Side-chain replacements in a nanobody against single-stranded DNA-binding protein

The target is a bacterial single-stranded DNA-binding protein, which coats and protects exposed DNA strands during replication and repair. The site lies mostly on its beta strands and takes in neighbouring loops.

Target sequence: MDLNKAYILGRLTADPQLRSTKAGQSVAVFSVATNRVWTDKENKKQEAVEFHNIVVWGRQAEVASKFLLKGQMVLIEGRIQTRSYDGKDGAKRYVTEIVAERVQFGPKAGGSGGSVPSEERTPASGSKAPEVEEIPTINIDDDIKEEDLPF

Starting nanobody (VHH) sequence: EVQLVESGGGLVQPGGSLRLSCAASGFTIGGDYVIGWVRRAPGKGEELVARILPSLDLTYYADSVKGRFTISADISKNTAYLQMNSLRVEDTAVYYCARQRASTAYPDDFDIWGQGTLVTVSS

This is the structural model for those sequences.
Amino acid sequence: MDLNKAYILGRLTADPQLRSTKAGQSVAVFSVATNRVWTDKENKKQEAVEFHNIVVWGRQAEVASKFLLKGQMVLIEGRIQTRSYDGKDGAKRYVTEIVAERVQFGPKAGGSGGSVPSEERTPASGSKAPEVEEIPTINIDDDIKEEDLPF
Amino acid sequence: EVQLVESGGGLVQPGGSLRLSCAASGFTIGGDYVIGWVRRAPGKGEELVARILPSLDLTYYADSVKGRFTISADISKNTAYLQMNSLRVEDTAVYYCARQRASTAYPDDFDIWGQGTLVTVSS
């Protein structure tokens, strides 16, 4: 029995995009950024940020798109999928995605990052202590098929 | 019109420093966009050097430049920067500033590109 599982805990880089396939099935896509900090062999602190592309299907896609926001912490449990496509320069390109099986919401970030064309931001409003809430859990439904992916 | 304009390239000796600028127009870099620096050396393919999501101050660096290069952004000037320190001959390339959507930040999925600025590292 082979195993293909990935767990990603990080922050959304933007609000999810919700799309529909020709068969009418919902799919949501978003990226999650993770920050890794470690000490190398020379005892120097190192830091790396990685972007992970997440695909969510069906009802879970609709729920994720409704409730997940830019900067929010999220725990993704899913499987790794690598696909290829032809790049603009004619070279074959590869993308690695995580197809979510379970999505758990984390605390929202207090950012005012300008993703919304709106009124002027209030520079002083972010100093209050954040409230930490229990993470809601969204479980994936088995009625989603990979052959319905729009890409 | 959405544009990215690079500046700050030039000739520098090994061990030297340069700062590249990428001025954006037609969109706000503080929005839902990642700004990246991609380089092409003669006879080599593209290399994603660094990315920043300015709205969340998230940065990515290729292993080849970690500890030497720093990407940053000034949202009020709508400009991203690449500070390049401890330059090596292998850093010689045309450096492009590029934009991608933050919602699907695939490493080679940039929708807007600058014209490029040449960086030459040689004695």

Residues are numbered sequentially along each chain, with no antibody numbering scheme. In the starting design, the binder's CDR1 and CDR2 loops sit around target Thr13, Ala14, Phe51 and Lys70, while CDR3 lies across the strands bearing target Gln17, Val29, Ser31, Asn53, Arg93, Val95 and Glu97. All structures and binding effects here are computed rather than measured, and may be mistaken. Each mutant is made from, and compared with, the best design so far, called the working design.

With V34I in CDR1, the binder is predicted to bind the target more readily. Val34 rests against target Phe51, and isoleucine keeps that contact with one more carbon, which may fill the space beside the ring better. Binder Leu58 also comes to lie against target Val49 and Phe51, while binder Asp108 loses its hydrogen bond to target Tyr85 and its packing against target Arg93. V34I enters the working design.

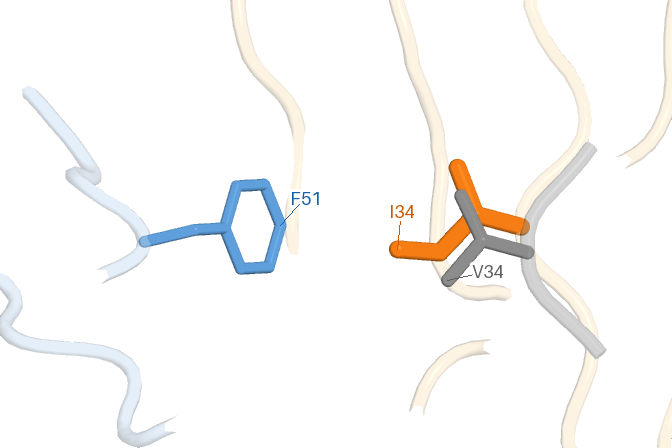
V34I beside target Phe51, with the old side chain in gray, the new one in orange and the target in blue. The close-ups each come from a single predicted structure, whose polar contacts are dashed; some don't hold up in repeat predictions, and the text doesn't count them.

As for Y106S in CDR3, the binder ends up with worse predicted binding. Tyr106 lies across target Asn53, Val95 and Glu97 and hydrogen-bonds to Glu97. Serine keeps a hydroxyl but seems too short to use it in the same way, and only grazes target Asn53, Tyr94 and Val95. Elsewhere, binder Tyr60 meets target Glu50, and binder Thr104 leaves target Val29. Tyr106 stays.

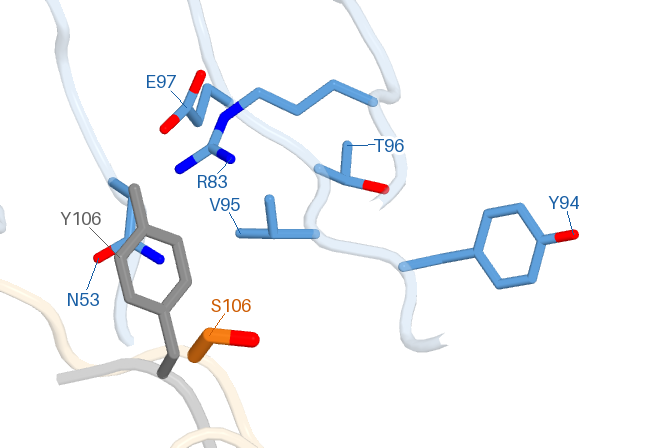
Y106S among target Asn53, Tyr94, Val95 and Glu97.

If A102V were made in CDR3, binding would be expected to suffer severely. Ala102 sits against target Thr13 and hydrogen-bonds to it through the backbone. The mutant cannot be placed reliably on the target, so its contacts are unknown. A backbone held this close may leave room for a methyl group but not for a branched side chain. Alanine is retained.

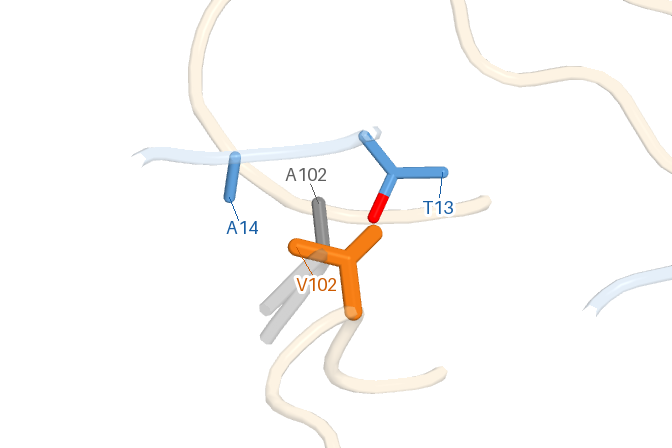
A102V next to target Thr13 and Ala14.

With A105T in CDR3, the binder is predicted to bind the target about as before. Ala105 hydrogen-bonds through its backbone to target Ser31 and Asn53 and touches target Phe51. Threonine keeps all these partners and bonds to Ser31 and Asn53 with its hydroxyl, though the backbone bond to Ser31 goes. Binder Ser103 also loses a backbone bond to target Ser31, binder Asp32 leaves target Ala14, and binder Leu58 trades target Phe51 for Ala33. Gains and losses appear to cancel, and the replacement is not carried forward.

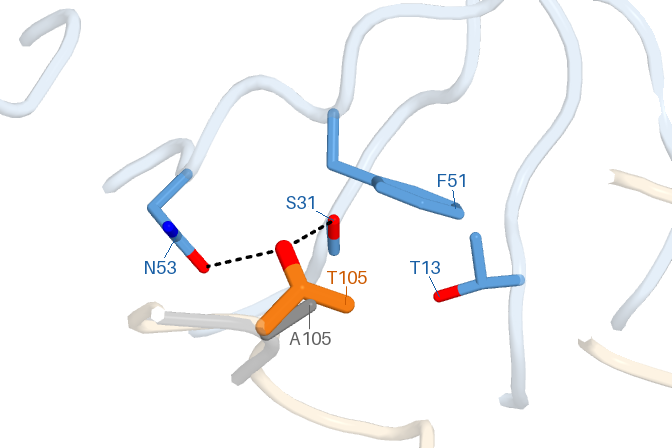
A105T with target Thr13, Ser31, Phe51 and Asn53.

As for A102I, the binder ends up binding far worse in the prediction. No dependable model of the complex shows what becomes of alanine's contacts with target Thr13. Isoleucine branches next to the backbone as valine does, and is larger still, so crowding against the target loop is again a reasonable inference. The mutant is set aside.

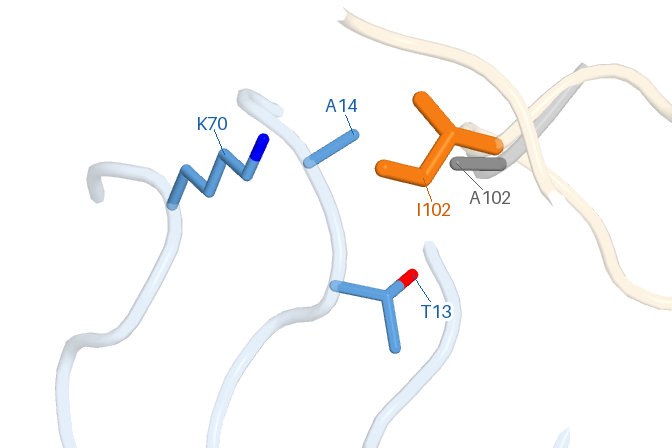
A102I near target Thr13, Ala14 and Lys70.

If D108L were made in CDR3, binding would be expected to improve. In the working design, Asp108 forms a salt bridge with target Arg93, whereas leucine merely brushes that arginine. The contacts do not explain the gain. One possibility is that the bridge does little to repay the cost of drawing water away from a charged group. D108L joins V34I in the working design.

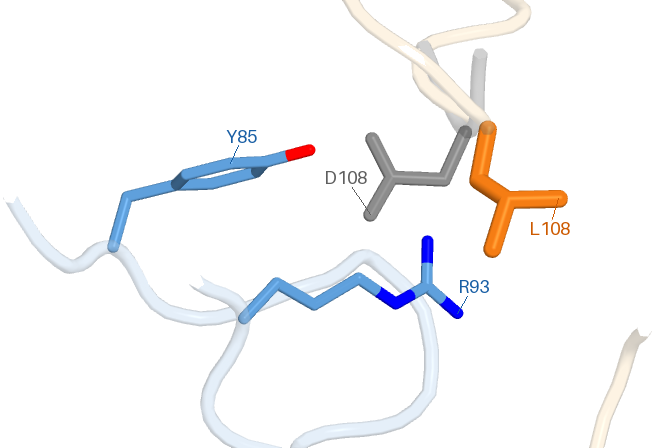
D108L beside target Tyr85 and Arg93.

With S55F in CDR2, the binder is predicted to bind the target far less readily. Ser55 hydrogen-bonds to target Lys70. Phenylalanine lies against target Lys70 and Gly71 but cannot make that bond, and its bulk seems to displace its neighbours. Binder Leu56 leaves target Thr13 and Lys70 for Arg11, and binder Leu58 leaves target Phe51 for Asn35. Ser55 is kept.

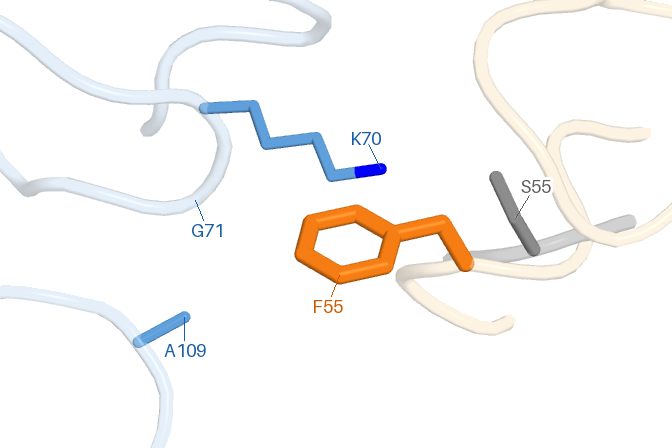
S55F with target Lys70, Gly71 and Ala109.

As for Y106N, predicted binding ends up far worse. Asparagine still reaches target Val95, but gives up tyrosine's packing against target Asn53 and Glu97 and the hydrogen bond to Glu97. As with serine, polarity alone appears insufficient: the ring probably both covers the strand surface and holds the hydroxyl out to the carboxylate. The working design keeps its tyrosine.

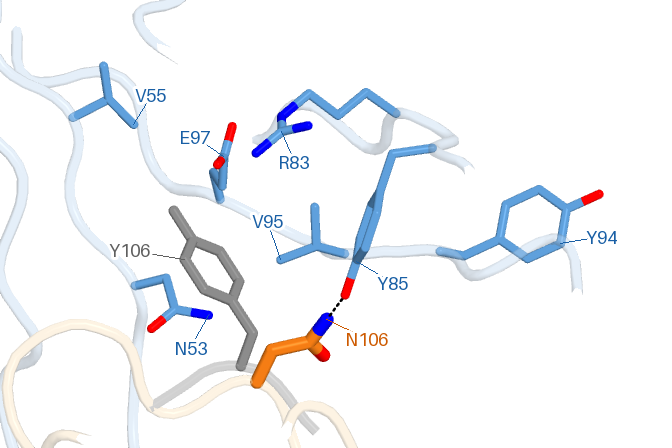
Y106N among target Asn53, Arg83, Val95 and Glu97.

If A102V were made again, now alongside Leu108, predicted binding would still be badly compromised. Once more, no trustworthy arrangement replaces the one in which alanine fits against target Thr13. The change further along CDR3 does not seem to make room for valine, and Ala102 remains.

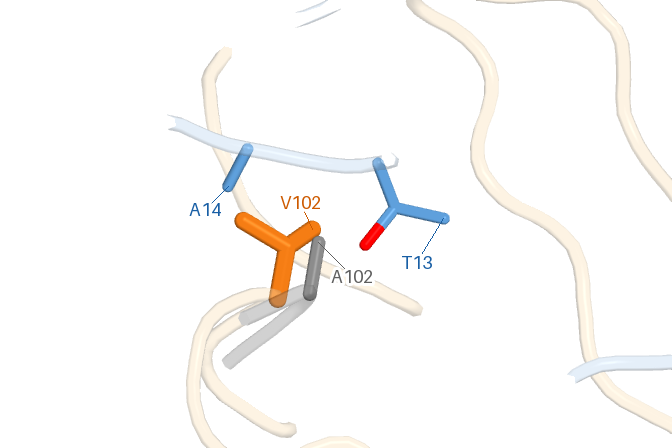
A102V shown with target Thr13 and Ala14.

With D32I in CDR1, the binder is expected to bind the target much less readily. Asp32 rests on target Ala14 and forms a salt bridge with target Lys70. Isoleucine does neither and makes only glancing contact with the lysine. Unlike the charge pair at binder position 108, this one appears to matter, perhaps because binder Gly31 and Ser55 hydrogen-bond to the same lysine in a shared polar network. Asp32 stays.

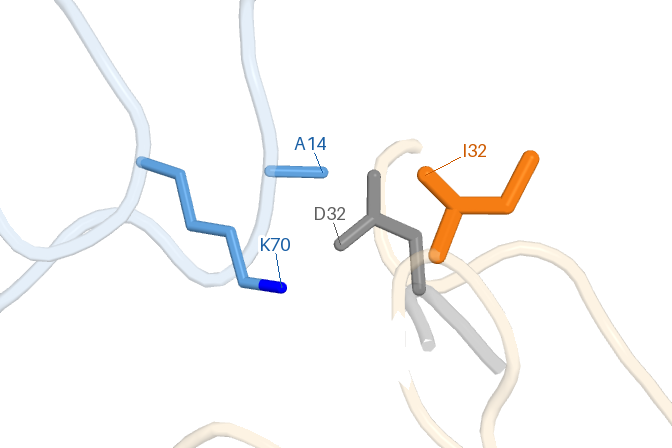
D32I beside target Ala14 and Lys70.

As for A102H, the binder ends up with far worse computed binding, and its position on the target is too uncertain to assign contacts. Histidine is more polar than valine or isoleucine and has a different shape, yet fares as poorly. This points to size as the shared problem where alanine meets target Thr13. The replacement is dropped.

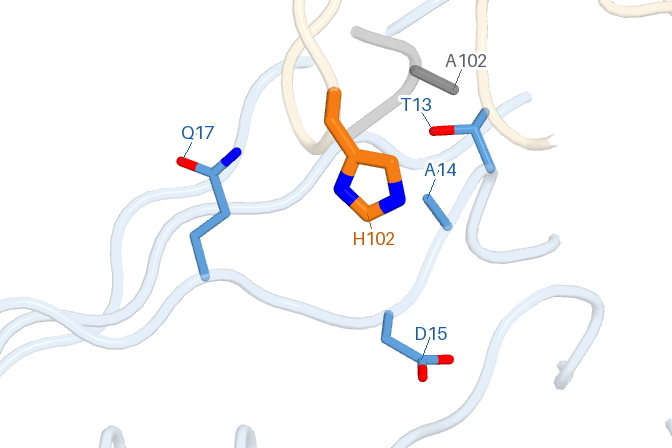
A102H laid onto the working design's pose, with target Thr13, Ala14, Asp15 and Gln17.

If A105Y were made, predicted binding would be severely weakened. The mutant yields no reliable complex to compare with alanine's close fit against target Ser31, Phe51 and Asn53. Since threonine is tolerated, there seems to be a little spare room, but probably too little for an aromatic ring if the backbone is to stay within hydrogen-bonding distance. Ala105 is retained.

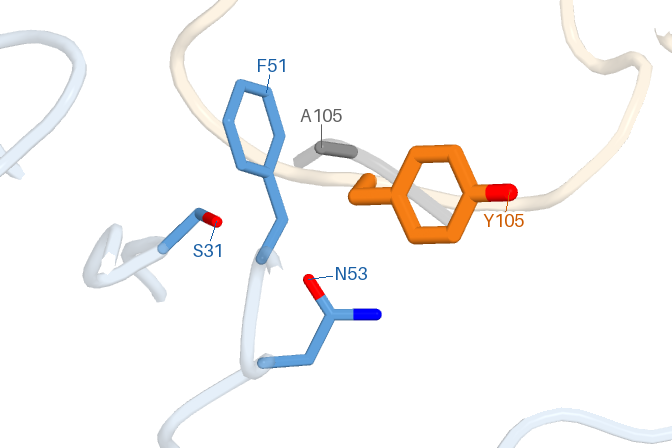
A105Y among target Ser31, Phe51 and Asn53.

With D32E, the binder is predicted to bind the target less readily. Glutamate keeps the negative charge, yet loses the salt bridge and the contact with target Ala14, only skimming target Lys70. The extra methylene presumably puts the carboxylate out of position, so length seems to count as well as charge. The working design is unchanged.

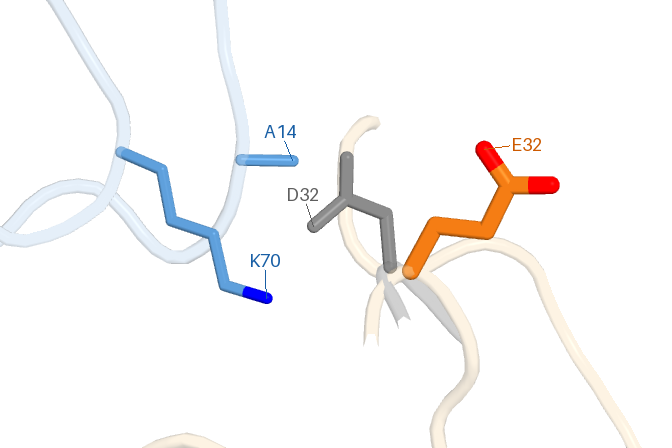
D32E next to target Ala14 and Lys70.

As for R51F in CDR2, modelled binding ends up far worse. The binder's Arg51 lies against the target's Phe51, a pairing that can benefit from the attraction between a cation and an aromatic ring. A phenylalanine could in principle pack there too, but the mutant has no convincing placement on the target. Arginine's reach or charge may be needed, and it is kept.

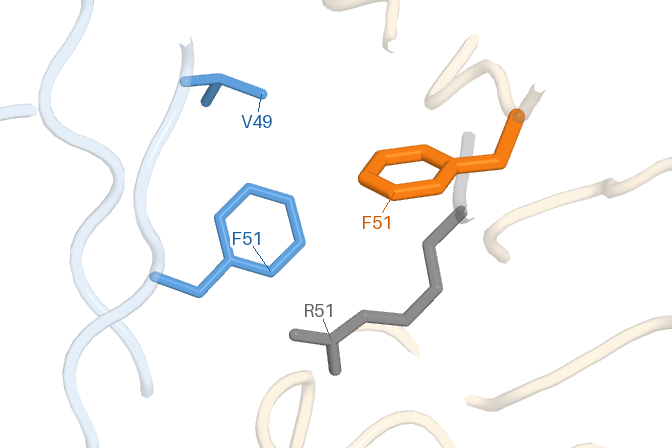
Binder replacement R51F with target Val49 and Phe51.

If T104G were made in CDR3, binding would be expected to fall sharply. Thr104 leans on target Val29, while glycine, lacking a side chain, makes only faint contact with target Ser31 and Asn53. Both binder neighbours are affected: Ser103 loses a backbone hydrogen bond to target Ser31, and Ala105 comes away from target Phe51. Threonine probably helps hold this stretch in shape, where glycine lets it flex. Thr104 stays.

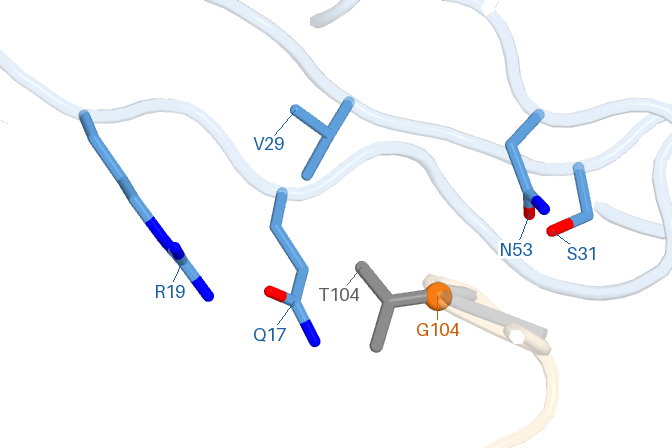
T104G among target Gln17, Val29, Ser31 and Asn53.

With R51T, the binder is predicted to bind the target far less readily. The modelled complex is too uncertain to show what replaces arginine's contact with target Phe51. A small polar side chain thus serves no better than an aromatic one, which fits a need for length, positive charge or both, without separating them. The binder keeps Arg51.

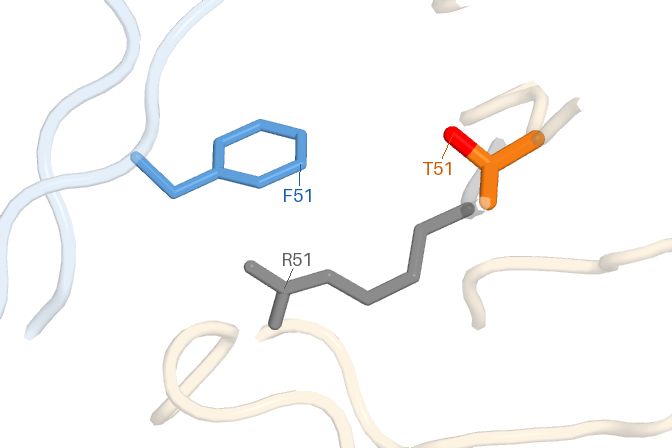
Binder replacement R51T beside target Phe51.

As for D32P, the binder ends up with much worse predicted binding. Proline makes no lasting contact with the target, so the links to target Ala14 and Lys70 disappear, and its ring may also constrain CDR1. A backbone hydrogen bond gained between binder Phe110 and target Lys88 apparently does not compensate. Asp32 is again retained.

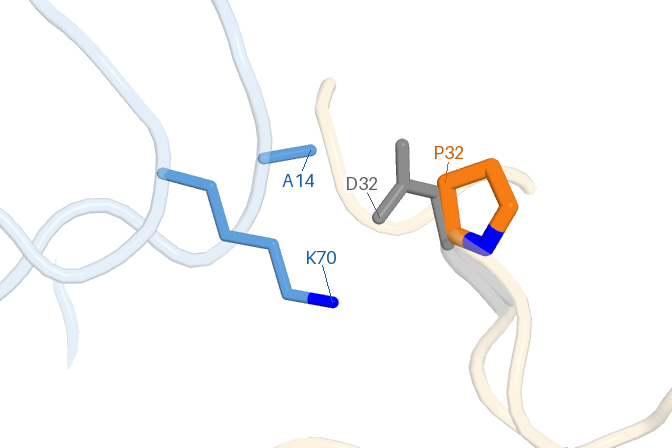
D32P near target Ala14 and Lys70.

If S55Q were made, predicted binding would be compromised. Glutamine preserves serine's hydrogen bond to target Lys70 and also lies along the lysine, but binder Leu56 loses its own contact with that residue. The same loss occurs with phenylalanine, suggesting that larger side chains here compete with Leu56 for space. The surviving hydrogen bond may explain why glutamine costs less. Ser55 remains.

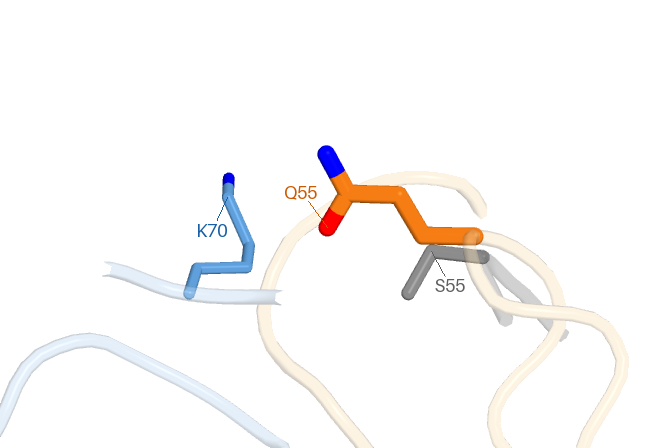
S55Q beside target Lys70.

The best design overall is V34I+D108L. It is predicted to bind far better than the starting design, with moderate confidence in the modelled interface. Contacts absent at the start include binder Leu58 against target Val49 and Phe51, binder Tyr60 against target Phe51, and a salt bridge from the binder's framework residue Glu46 to target Arg93.

Final sequence: EVQLVESGGGLVQPGGSLRLSCAASGFTIGGDYIIGWVRRAPGKGEELVARILPSLDLTYYADSVKGRFTISADISKNTAYLQMNSLRVEDTAVYYCARQRASTAYPLDFDIWGQGTLVTVSS

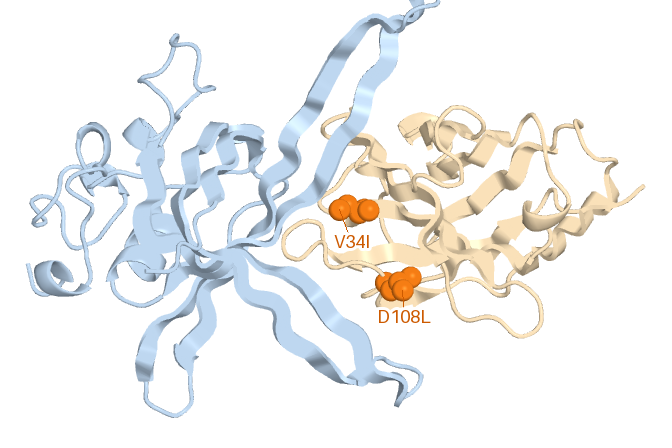
The whole final complex, with the target in pale blue, the binder in pale orange and the side chains changed by V34I+D108L as orange spheres.

The predictions favor a binder that surrounds target Phe51 and Lys70 and lays CDR3 closely across the strands. Around Phe51, they favor isoleucine over valine at binder position 34 and arginine at binder position 51, with binder Leu58 and Tyr60 alongside. At Lys70, they favor short polar partners, aspartate at binder position 32 and serine at 55, leaving room for binder Leu56. In CDR3, they favor alanine at 102, threonine at 104, a small residue such as alanine or threonine at 105, and tyrosine at 106 to reach target Glu97. At binder position 108, leucine is preferred to aspartate despite the lost salt bridge.

The predictions argue against added bulk at binder positions 55 and 102, a large ring at 105, glycine at 104 and short polar side chains at 106. They also disfavor exchanging binder Arg51 for a shorter, uncharged residue, or replacing binder Asp32, even with the closely related glutamate.